Reading a minibinder interface with a cupin domain-containing protein

A phenylalanine sits in a loop of our target, a cupin domain-containing protein, offering an aromatic ring to anything that binds there. The rest of the site includes strands with both oily and charged side chains, and a short helix carrying a valine and a leucine.

Here is the target: MPRNVDRSLTGRIGRVTGRVGPGTIGEVMLPFRGGTSAFHAHPFDKTSIFAVGDEVLVIYYEPPQTVYVDELPDVLRHEPTEPRR

And here is our starting minibinder, 94 residues long: NFNLSPEEVLRSMIEIGGKFYGSSPAEMRRVRARAEELFRREPELLRDVVEIVSKFKTEREVRTFFRAMYSLLMQGLLDEFADFIRRMARRANQ

Co-folded model of the target and the binder:
Amino acid sequence: MPRNVDRSLTGRIGRVTGRVGPGTIGEVMLPFRGGTSAFHAHPFDKTSIFAVGDEVLVIYYEPPQTVYVDELPDVLRHEPTEPRR
Amino acid sequence: NFNLSPEEVLRSMIEIGGKFYGSSPAEMRRVRARAEELFRREPELLRDVVEIVSKFKTEREVRTFFRAMYSLLMQGLLDEFADFIRRMARRANQ
């Protein structure tokens, strides 16, 4: 019963929970199906590095659990209000 | 700062996205038409994009934002496209 907004994660903002970079599989937490889920994450440009805690923009979603991410423009960032643990 | 007119936003988003995704000219025309129809019905969204982009510091930030916009339009995800712009407008005003 997915709605149109659940067909793709493109355009969603995630938070890096495992370092994203070339040659490794990172991890990004994203809102998904009413909750928050972990997704495998790769740099969309194949070269960028994102540290744990960074906010990133999903450019492409490869179902079921892989996203390709890029830099979130600085003006669009803000500090989290409810850290997850 | 990137002070683009509404027409420059539309043109640049299509050129940047189309080049990045390897779109044919026909696909680029279809994506542009989707954007034009949506912005005609909800003109505040295009004004929001102009304002958001004016706050970017680098060309990379502009390209990343426009590629996300193009990707959503190319996939026909119009509700997600509008939601993306609205969410980003809120963040840009924080």
């Amino acid at each position: 019963m997915p709605r149109n907004v659940d067909r793709s994660l493109t355009g969603r903002i995630g938070r890096v929970t495992g370092r994203v970079g070339p040659g490794t599989i990172g991890e990004v937490m994203l809102p998904f199906r009413g909750g928050t889920s972990a997704f495998h994450a790769h740099p969309f440009d194949k070269t960028s590095i994102f540290a744990v805690g960074d906010e990133v923009l999903v450019i492409y979603y490869e179902p079921p659990q892989t996203v390709y991410v890029d830099e979130l423009p600085d003006v669009l960032r803000h500090e989290p209000t409810e850290p997850r643990r | 700062n990137f002070n683009l007119s509404p027409e420059e936003v539309l043109r640049s988003m299509i050129e940047i996205g189309g080049k990045f995704y390897g779109s044919s000219p026909a696909e680029m025309r279809r994506v542009r038409a989707r954007a034009e129809e949506l912005f005609r019905r909800e003109p505040e969204l295009l004004r929001d994009v102009v304002e958001i982009v004016s706050k970017f510091k680098t060309e990379r930030e502009v390209r990343t934002f426009f590629r996300a916009m193009y990707s959503l339009l190319m996939q026909g995800l119009l509700d997600e496209f509008a939601d993306f712009i609205r969410r980003m407008a809120r963040r840009a005003n924080q």

The structures and the binding changes you will see are all computed predictions, unconfirmed by measurement. Each step makes one swap in the best design so far, which we call the baseline.

We begin with Y21F, in the binder's first helix. Predicted affinity following this swap turns out far higher. Tyr21 rests against that loop phenylalanine, the target's Phe44, and Phe21 does the same. Elsewhere, binder Asp83 gains a contact with target Val5, and binder Arg87 comes near the like-charged target Arg12. The swap removes only a hydroxyl, so a reasonable inference is that this spot prefers a ring with no polar group to bury. Phe21 joins the baseline.

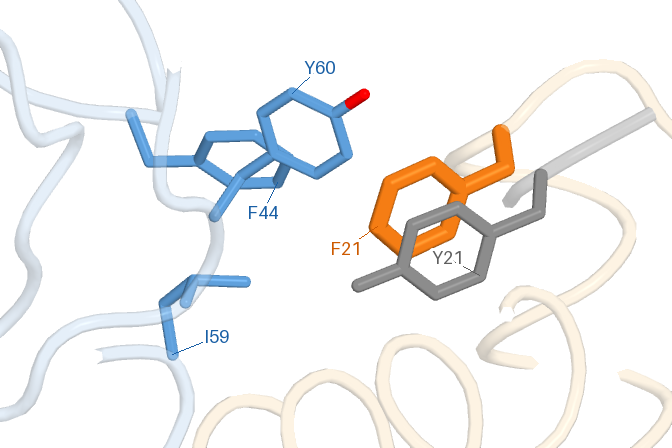
Y21F beside target Phe44, Ile59 and Tyr60, with the old side chain in gray, the new one in orange and target residues in blue. Throughout, dashed lines are the polar contacts of just the one model drawn; some don't hold up in repeat predictions, and the text doesn't count them.

Next comes D83Y, in the binder's fifth helix. The variant shows much poorer predicted binding. Asp83 lies against target Val5, whereas the tyrosine finds no lasting partner. The like-charge approach of binder Arg87 to target Arg12 also disappears, evidently without making up the loss. Perhaps the bulky ring cannot fit where the short acid does. We keep Asp83.

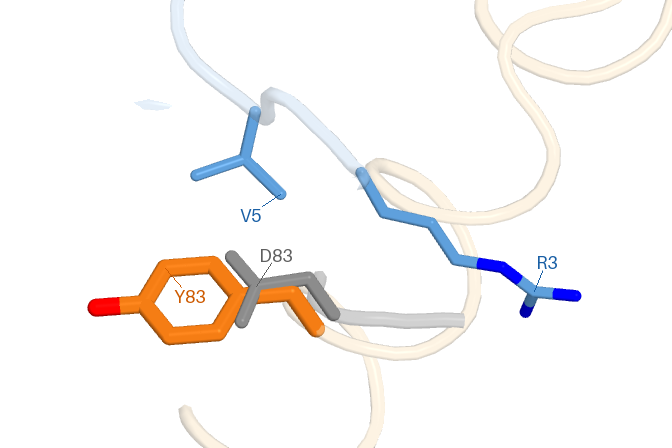
D83Y with target Arg3 and Val5.

Now take Q94H, at the binder's C-terminal tip. With this swap, the modelled complex stays about as strong as before. Gln94 touches target Glu79, and histidine makes no stable contact, which suggests that this touch contributes little. The baseline stands.

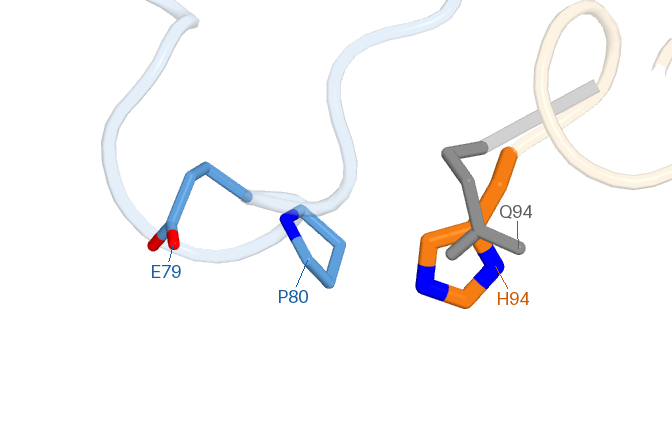
Q94H with target Glu79 and Pro80.

The A92W variant, altered near the end of the fifth helix, is expected to bind the target far worse. Alanine and tryptophan both merely graze target Val75 and Leu76, so the differences lie elsewhere. Binder Phe21 trades target Phe44 for Tyr60, and binder Gln75 and Glu80 lose target Tyr60 and Val5, respectively. A new salt bridge from binder Arg91 to target Glu55 does not compensate. The large indole may shift how the whole binder sits, and Ala92 stays.

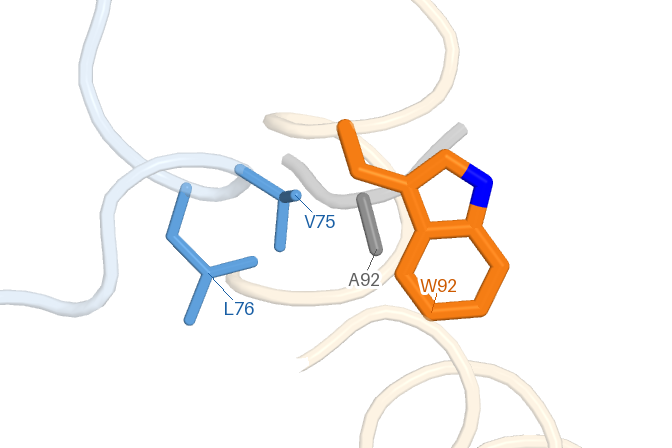
A92W with target Val75 and Leu76.

We move to the binder's fourth helix for T64S. Computed affinity following this swap turns out higher. Thr64 sits against target Asp70 and hydrogen-bonds to it. Serine keeps the packing but bonds to the backbone of target Glu71 instead, while binder Arg67 gains a contact with target Ile59. Dropping the methyl group plausibly lets the hydroxyl turn toward a better partner. The baseline now carries Phe21 and Ser64.

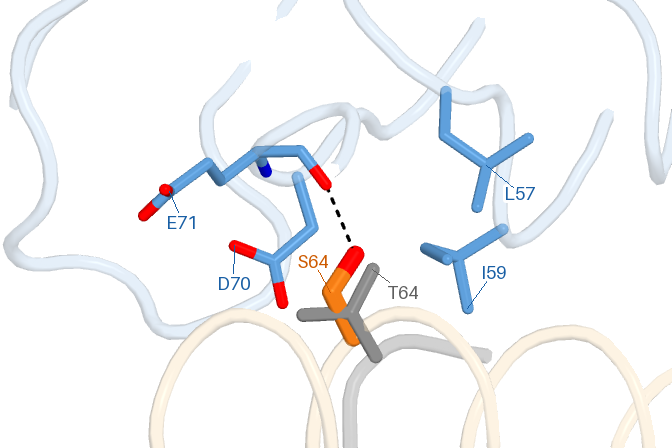
T64S with target Leu57, Ile59, Asp70 and Glu71.

The F56R variant, changed in the loop before the fourth helix, shows much poorer binding in the prediction. Phe56 covers a hydrophobic patch formed by target Pro73, Val75 and Leu76, while arginine only brushes Val75. Binder Phe20, Lys55 and Arg60 also lose their contacts with target Asp45, Val75 and Ser48, respectively. A flexible, charged side chain seems a poor substitute for a ring on this oily surface. We keep Phe56.

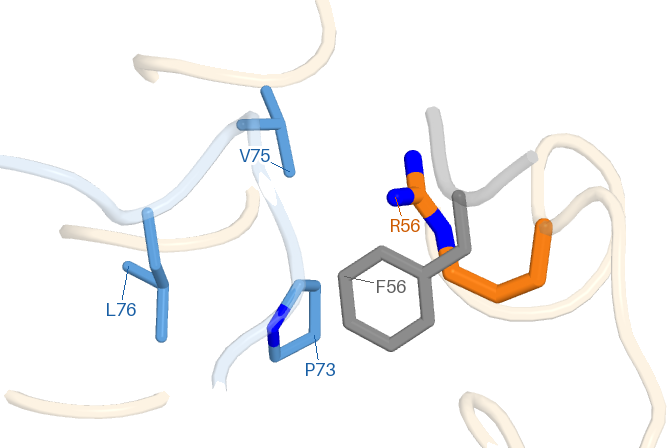
F56R with target Pro73, Val75 and Leu76.

Back at the binder's tip, Q94N leaves the predicted strength of the complex about where it was. In the current baseline, Gln94 hydrogen-bonds to the backbone of target Arg77. The shorter asparagine just skims target His78, and binder Ser71 loses touch with target Ile59. As with histidine, the tip's contacts appear dispensable. The swap is not carried forward.

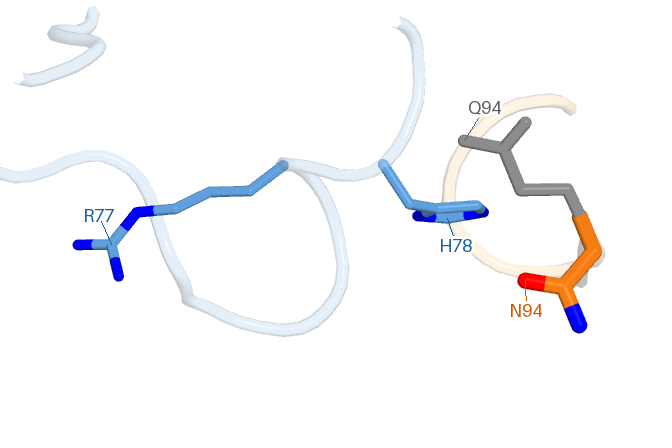
Q94N with target Arg77 and His78.

With F84H, in the fifth helix, the design is predicted to bind far worse. Phe84 lies across Gly11 and Leu57 on the target's strands. Histidine keeps Gly11, touches target Arg12 and hydrogen-bonds to the backbone of target Thr10, but it gives up Leu57. Binder Ala92 picks up target Val75, while other contacts fall away, including binder Phe65 with target Leu76. The likely lesson is that a new hydrogen bond need not repay lost hydrophobic packing. Phe84 stays.

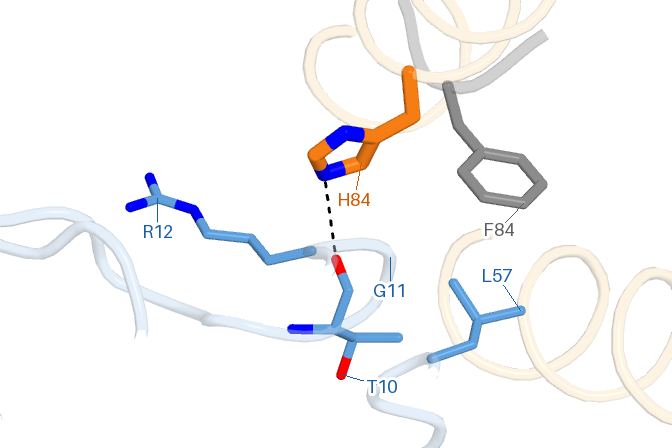
F84H with target Thr10, Gly11, Arg12 and Leu57.

Our next step is R60Q, in the fourth helix, and predicted affinity turns out essentially unchanged. Arg60 forms salt bridges with target Asp70 and Glu71 and a hydrogen bond with target Ser48. Glutamine replaces these with a hydrogen bond to Asp70. Meanwhile binder Arg67 gains target Phe44, and binder Ser71 loses target Ile59. Salt bridges often yield little once the charges have paid to shed their water, which may apply here. The baseline keeps Arg60.

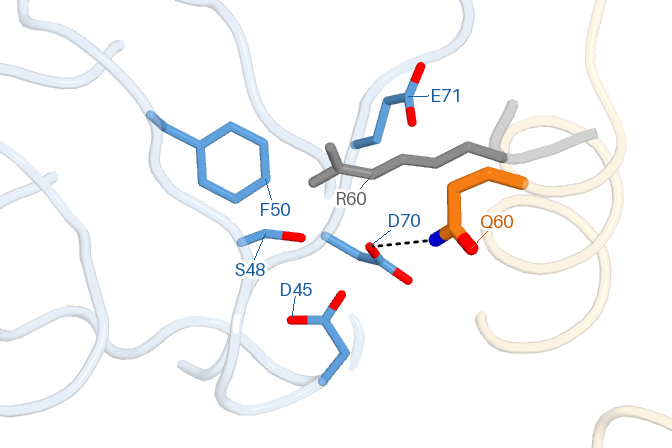
R60Q with target Asp45, Ser48, Phe50, Asp70 and Glu71.

The K55R variant, in the binder's third helix, shows about the same computed binding. Lysine and arginine both lean on target Val75, presumably through the hydrocarbon stretch they share, since valine offers nothing to a charge. We stay with Lys55.

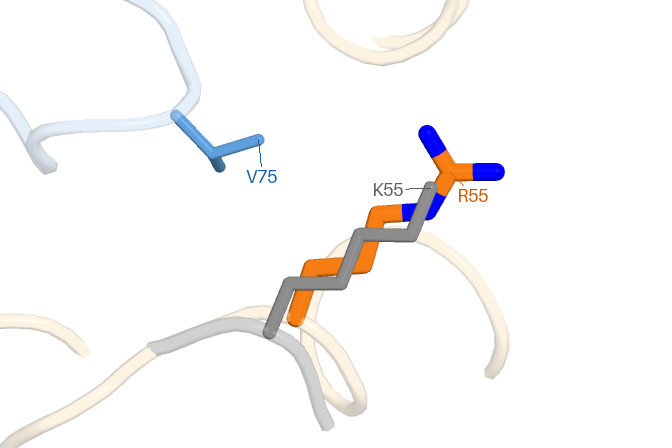
K55R with target Val75.

With K19V, in the first helix, the complex is expected to hold much as before. Neither lysine nor valine makes a lasting contact with the target, so the change in charge and shape apparently goes unnoticed. The baseline is unaltered.

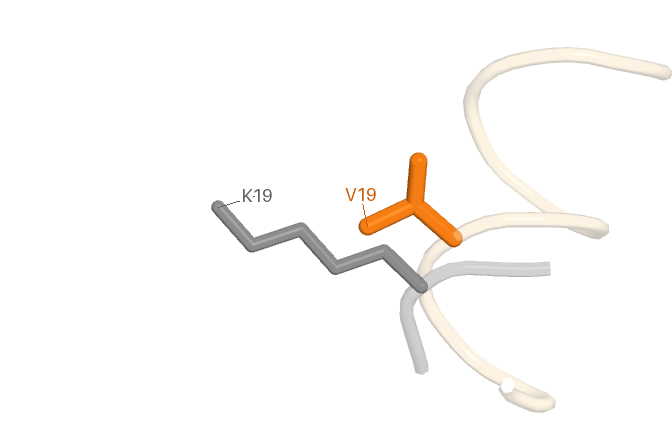
K19V, with no target residue close enough to be drawn.

Consider E61T, in the fourth helix. This variant binds the target far worse, according to the prediction. Glu61 sits near the like-charged target Glu71, but it also rests on target Pro73 and hydrogen-bonds to the backbone of target Asp74. Threonine touches Glu71 and Pro73 and no longer reaches Asp74. That loss seems to outweigh both the relief of repulsion and a new salt bridge from binder Arg60 to target Asp45. We keep Glu61.

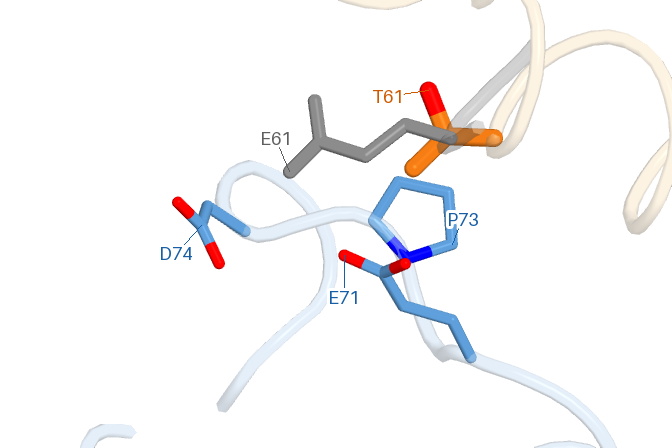
E61T with target Glu71, Pro73 and Asp74.

At the same position comes E61Y, and modelled affinity turns out about the same. Tyrosine lacks the backbone hydrogen bond too, but it lies along target Glu71, Pro73 and Asp74. Binder Gln75 gains a hydrogen bond to target Thr10, while binder Arg60 loses its bond to target Ser48 and its packing against Glu71. Comparing glutamate, threonine and tyrosine, we can infer that reaching Asp74 matters more than the kind of contact made there. Glu61 remains.

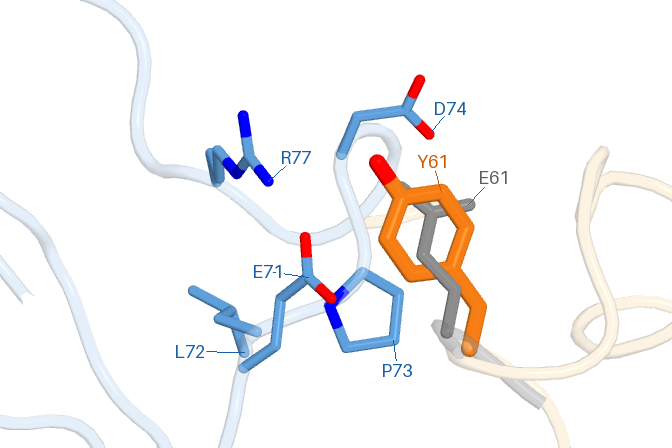
E61Y with target Glu71, Leu72, Pro73, Asp74 and Arg77.

The R87E variant reverses a charge in the fifth helix and shows roughly unchanged predicted binding. Arg87 donates a hydrogen bond to the backbone of target Gly11, and glutamate has no persistent contact at all. That bond appears to be worth little, perhaps because water can replace it. The baseline keeps Arg87.

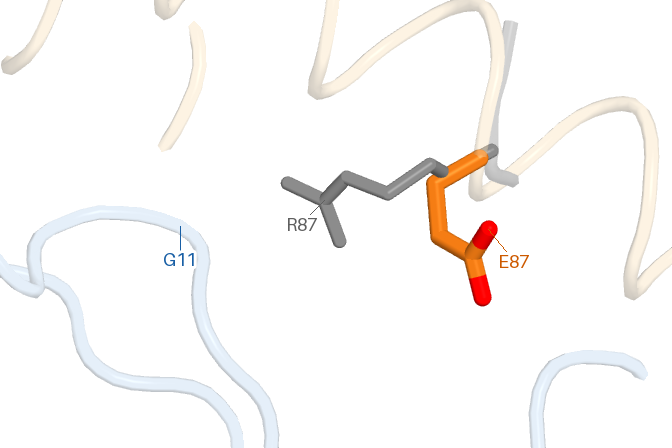
R87E with target Gly11.

After F65Y, in the fourth helix, the computed complex is about as strong as before. Either ring sits against target Leu76. Binder Arg91 gains a salt bridge with target Glu55, and binder Glu80 loses one with target Arg7. Notice the contrast with binder position 21: the same hydroxyl seems costly there and tolerated here. We stay with Phe65.

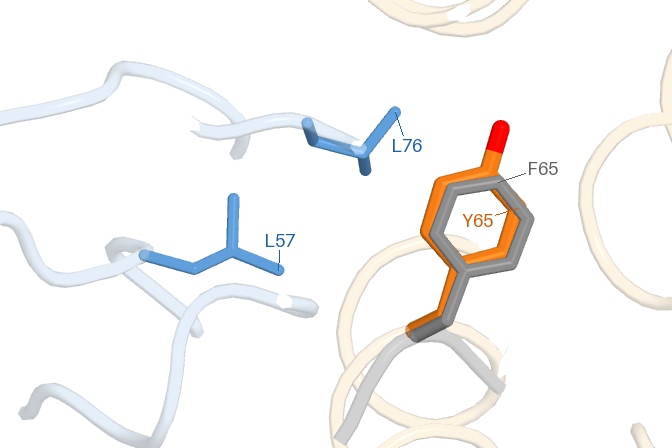
F65Y with target Leu57 and Leu76.

Now F20G, in the first helix. This variant is expected to bind the target better. Phe20 presses against target Phe44 and Asp45, whereas glycine scarcely reaches Phe44. With the ring gone, binder Phe21 gains target Tyr60 and binder Arg67 settles against Phe44, although binder Glu80 loses its salt bridge with target Arg7. The ring may have been keeping other side chains from packing well. Gly20 enters the baseline.

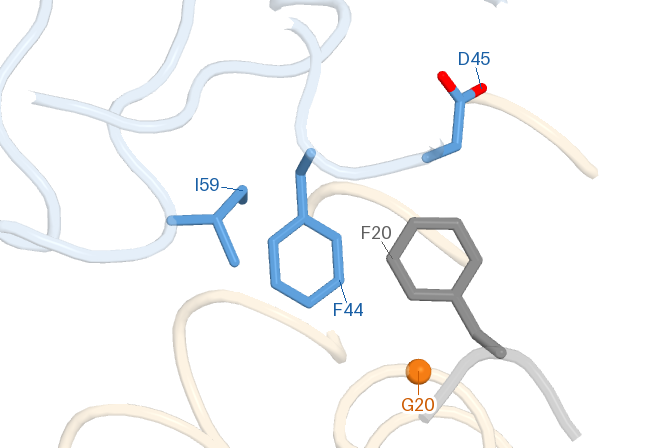
F20G with target Phe44, Asp45 and Ile59.

We return to the third helix for K55L. Predicted affinity following this swap turns out about level. Leucine rests on target Val75 just as lysine does, and the salt bridge between binder Glu80 and target Arg7 returns. Together with the arginine result, this suggests that a positive charge is unnecessary here. Lys55 stays.

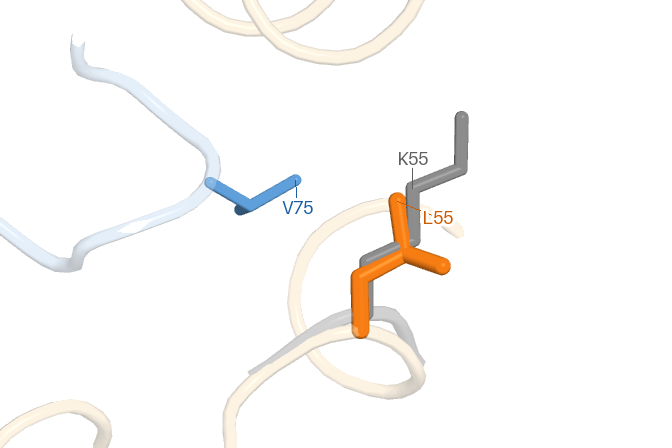
K55L with target Val75.

The best design of the series therefore combines Y21F, T64S and F20G. It is predicted to bind far better than the start, and its interface is modelled with confidence.

Here is its sequence: NFNLSPEEVLRSMIEIGGKGFGSSPAEMRRVRARAEELFRREPELLRDVVEIVSKFKTEREVRSFFRAMYSLLMQGLLDEFADFIRRMARRANQ

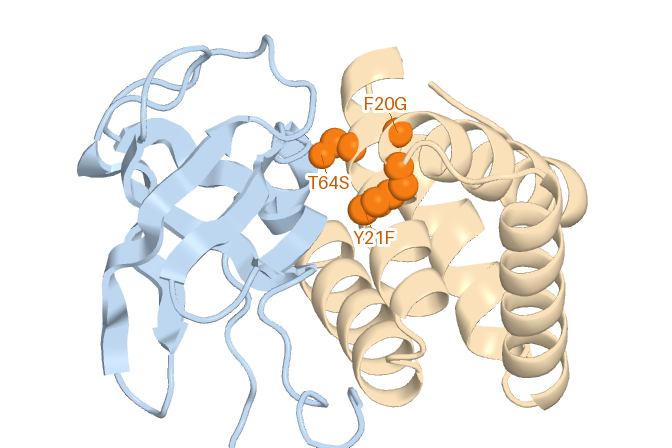
The whole final complex, with the target in pale blue, the binder in pale orange and the side chains that differ from the start as orange spheres.

So what does this target want from a binder? The predictions favor hydrophobic rings in three places: binder Phe21 against target Phe44, Ile59 and Tyr60; binder Phe56 over target Pro73, Val75 and Leu76; and binder Phe84 on target Gly11 and Leu57. Around these, they favor leaving room, with glycine at binder position 20 and serine at 64, whose hydroxyl meets the target's backbone. Binder position 61 appears to need a side chain long enough to reach target Asp74, as glutamate and tyrosine do. Binder Met88 and Arg91 also cover target Ile13 and Leu76, though no swap tests them.

The swaps tried at binder positions 19, 55, 60, 65, 87 and 94 make little predicted difference, even when they remove a salt bridge or a hydrogen bond. What the predictions disfavor in the binder is a hydroxyl on the ring at 21, arginine at 56, histidine at 84, a short threonine at 61, and bulky aromatic side chains at 20, 83 or 92.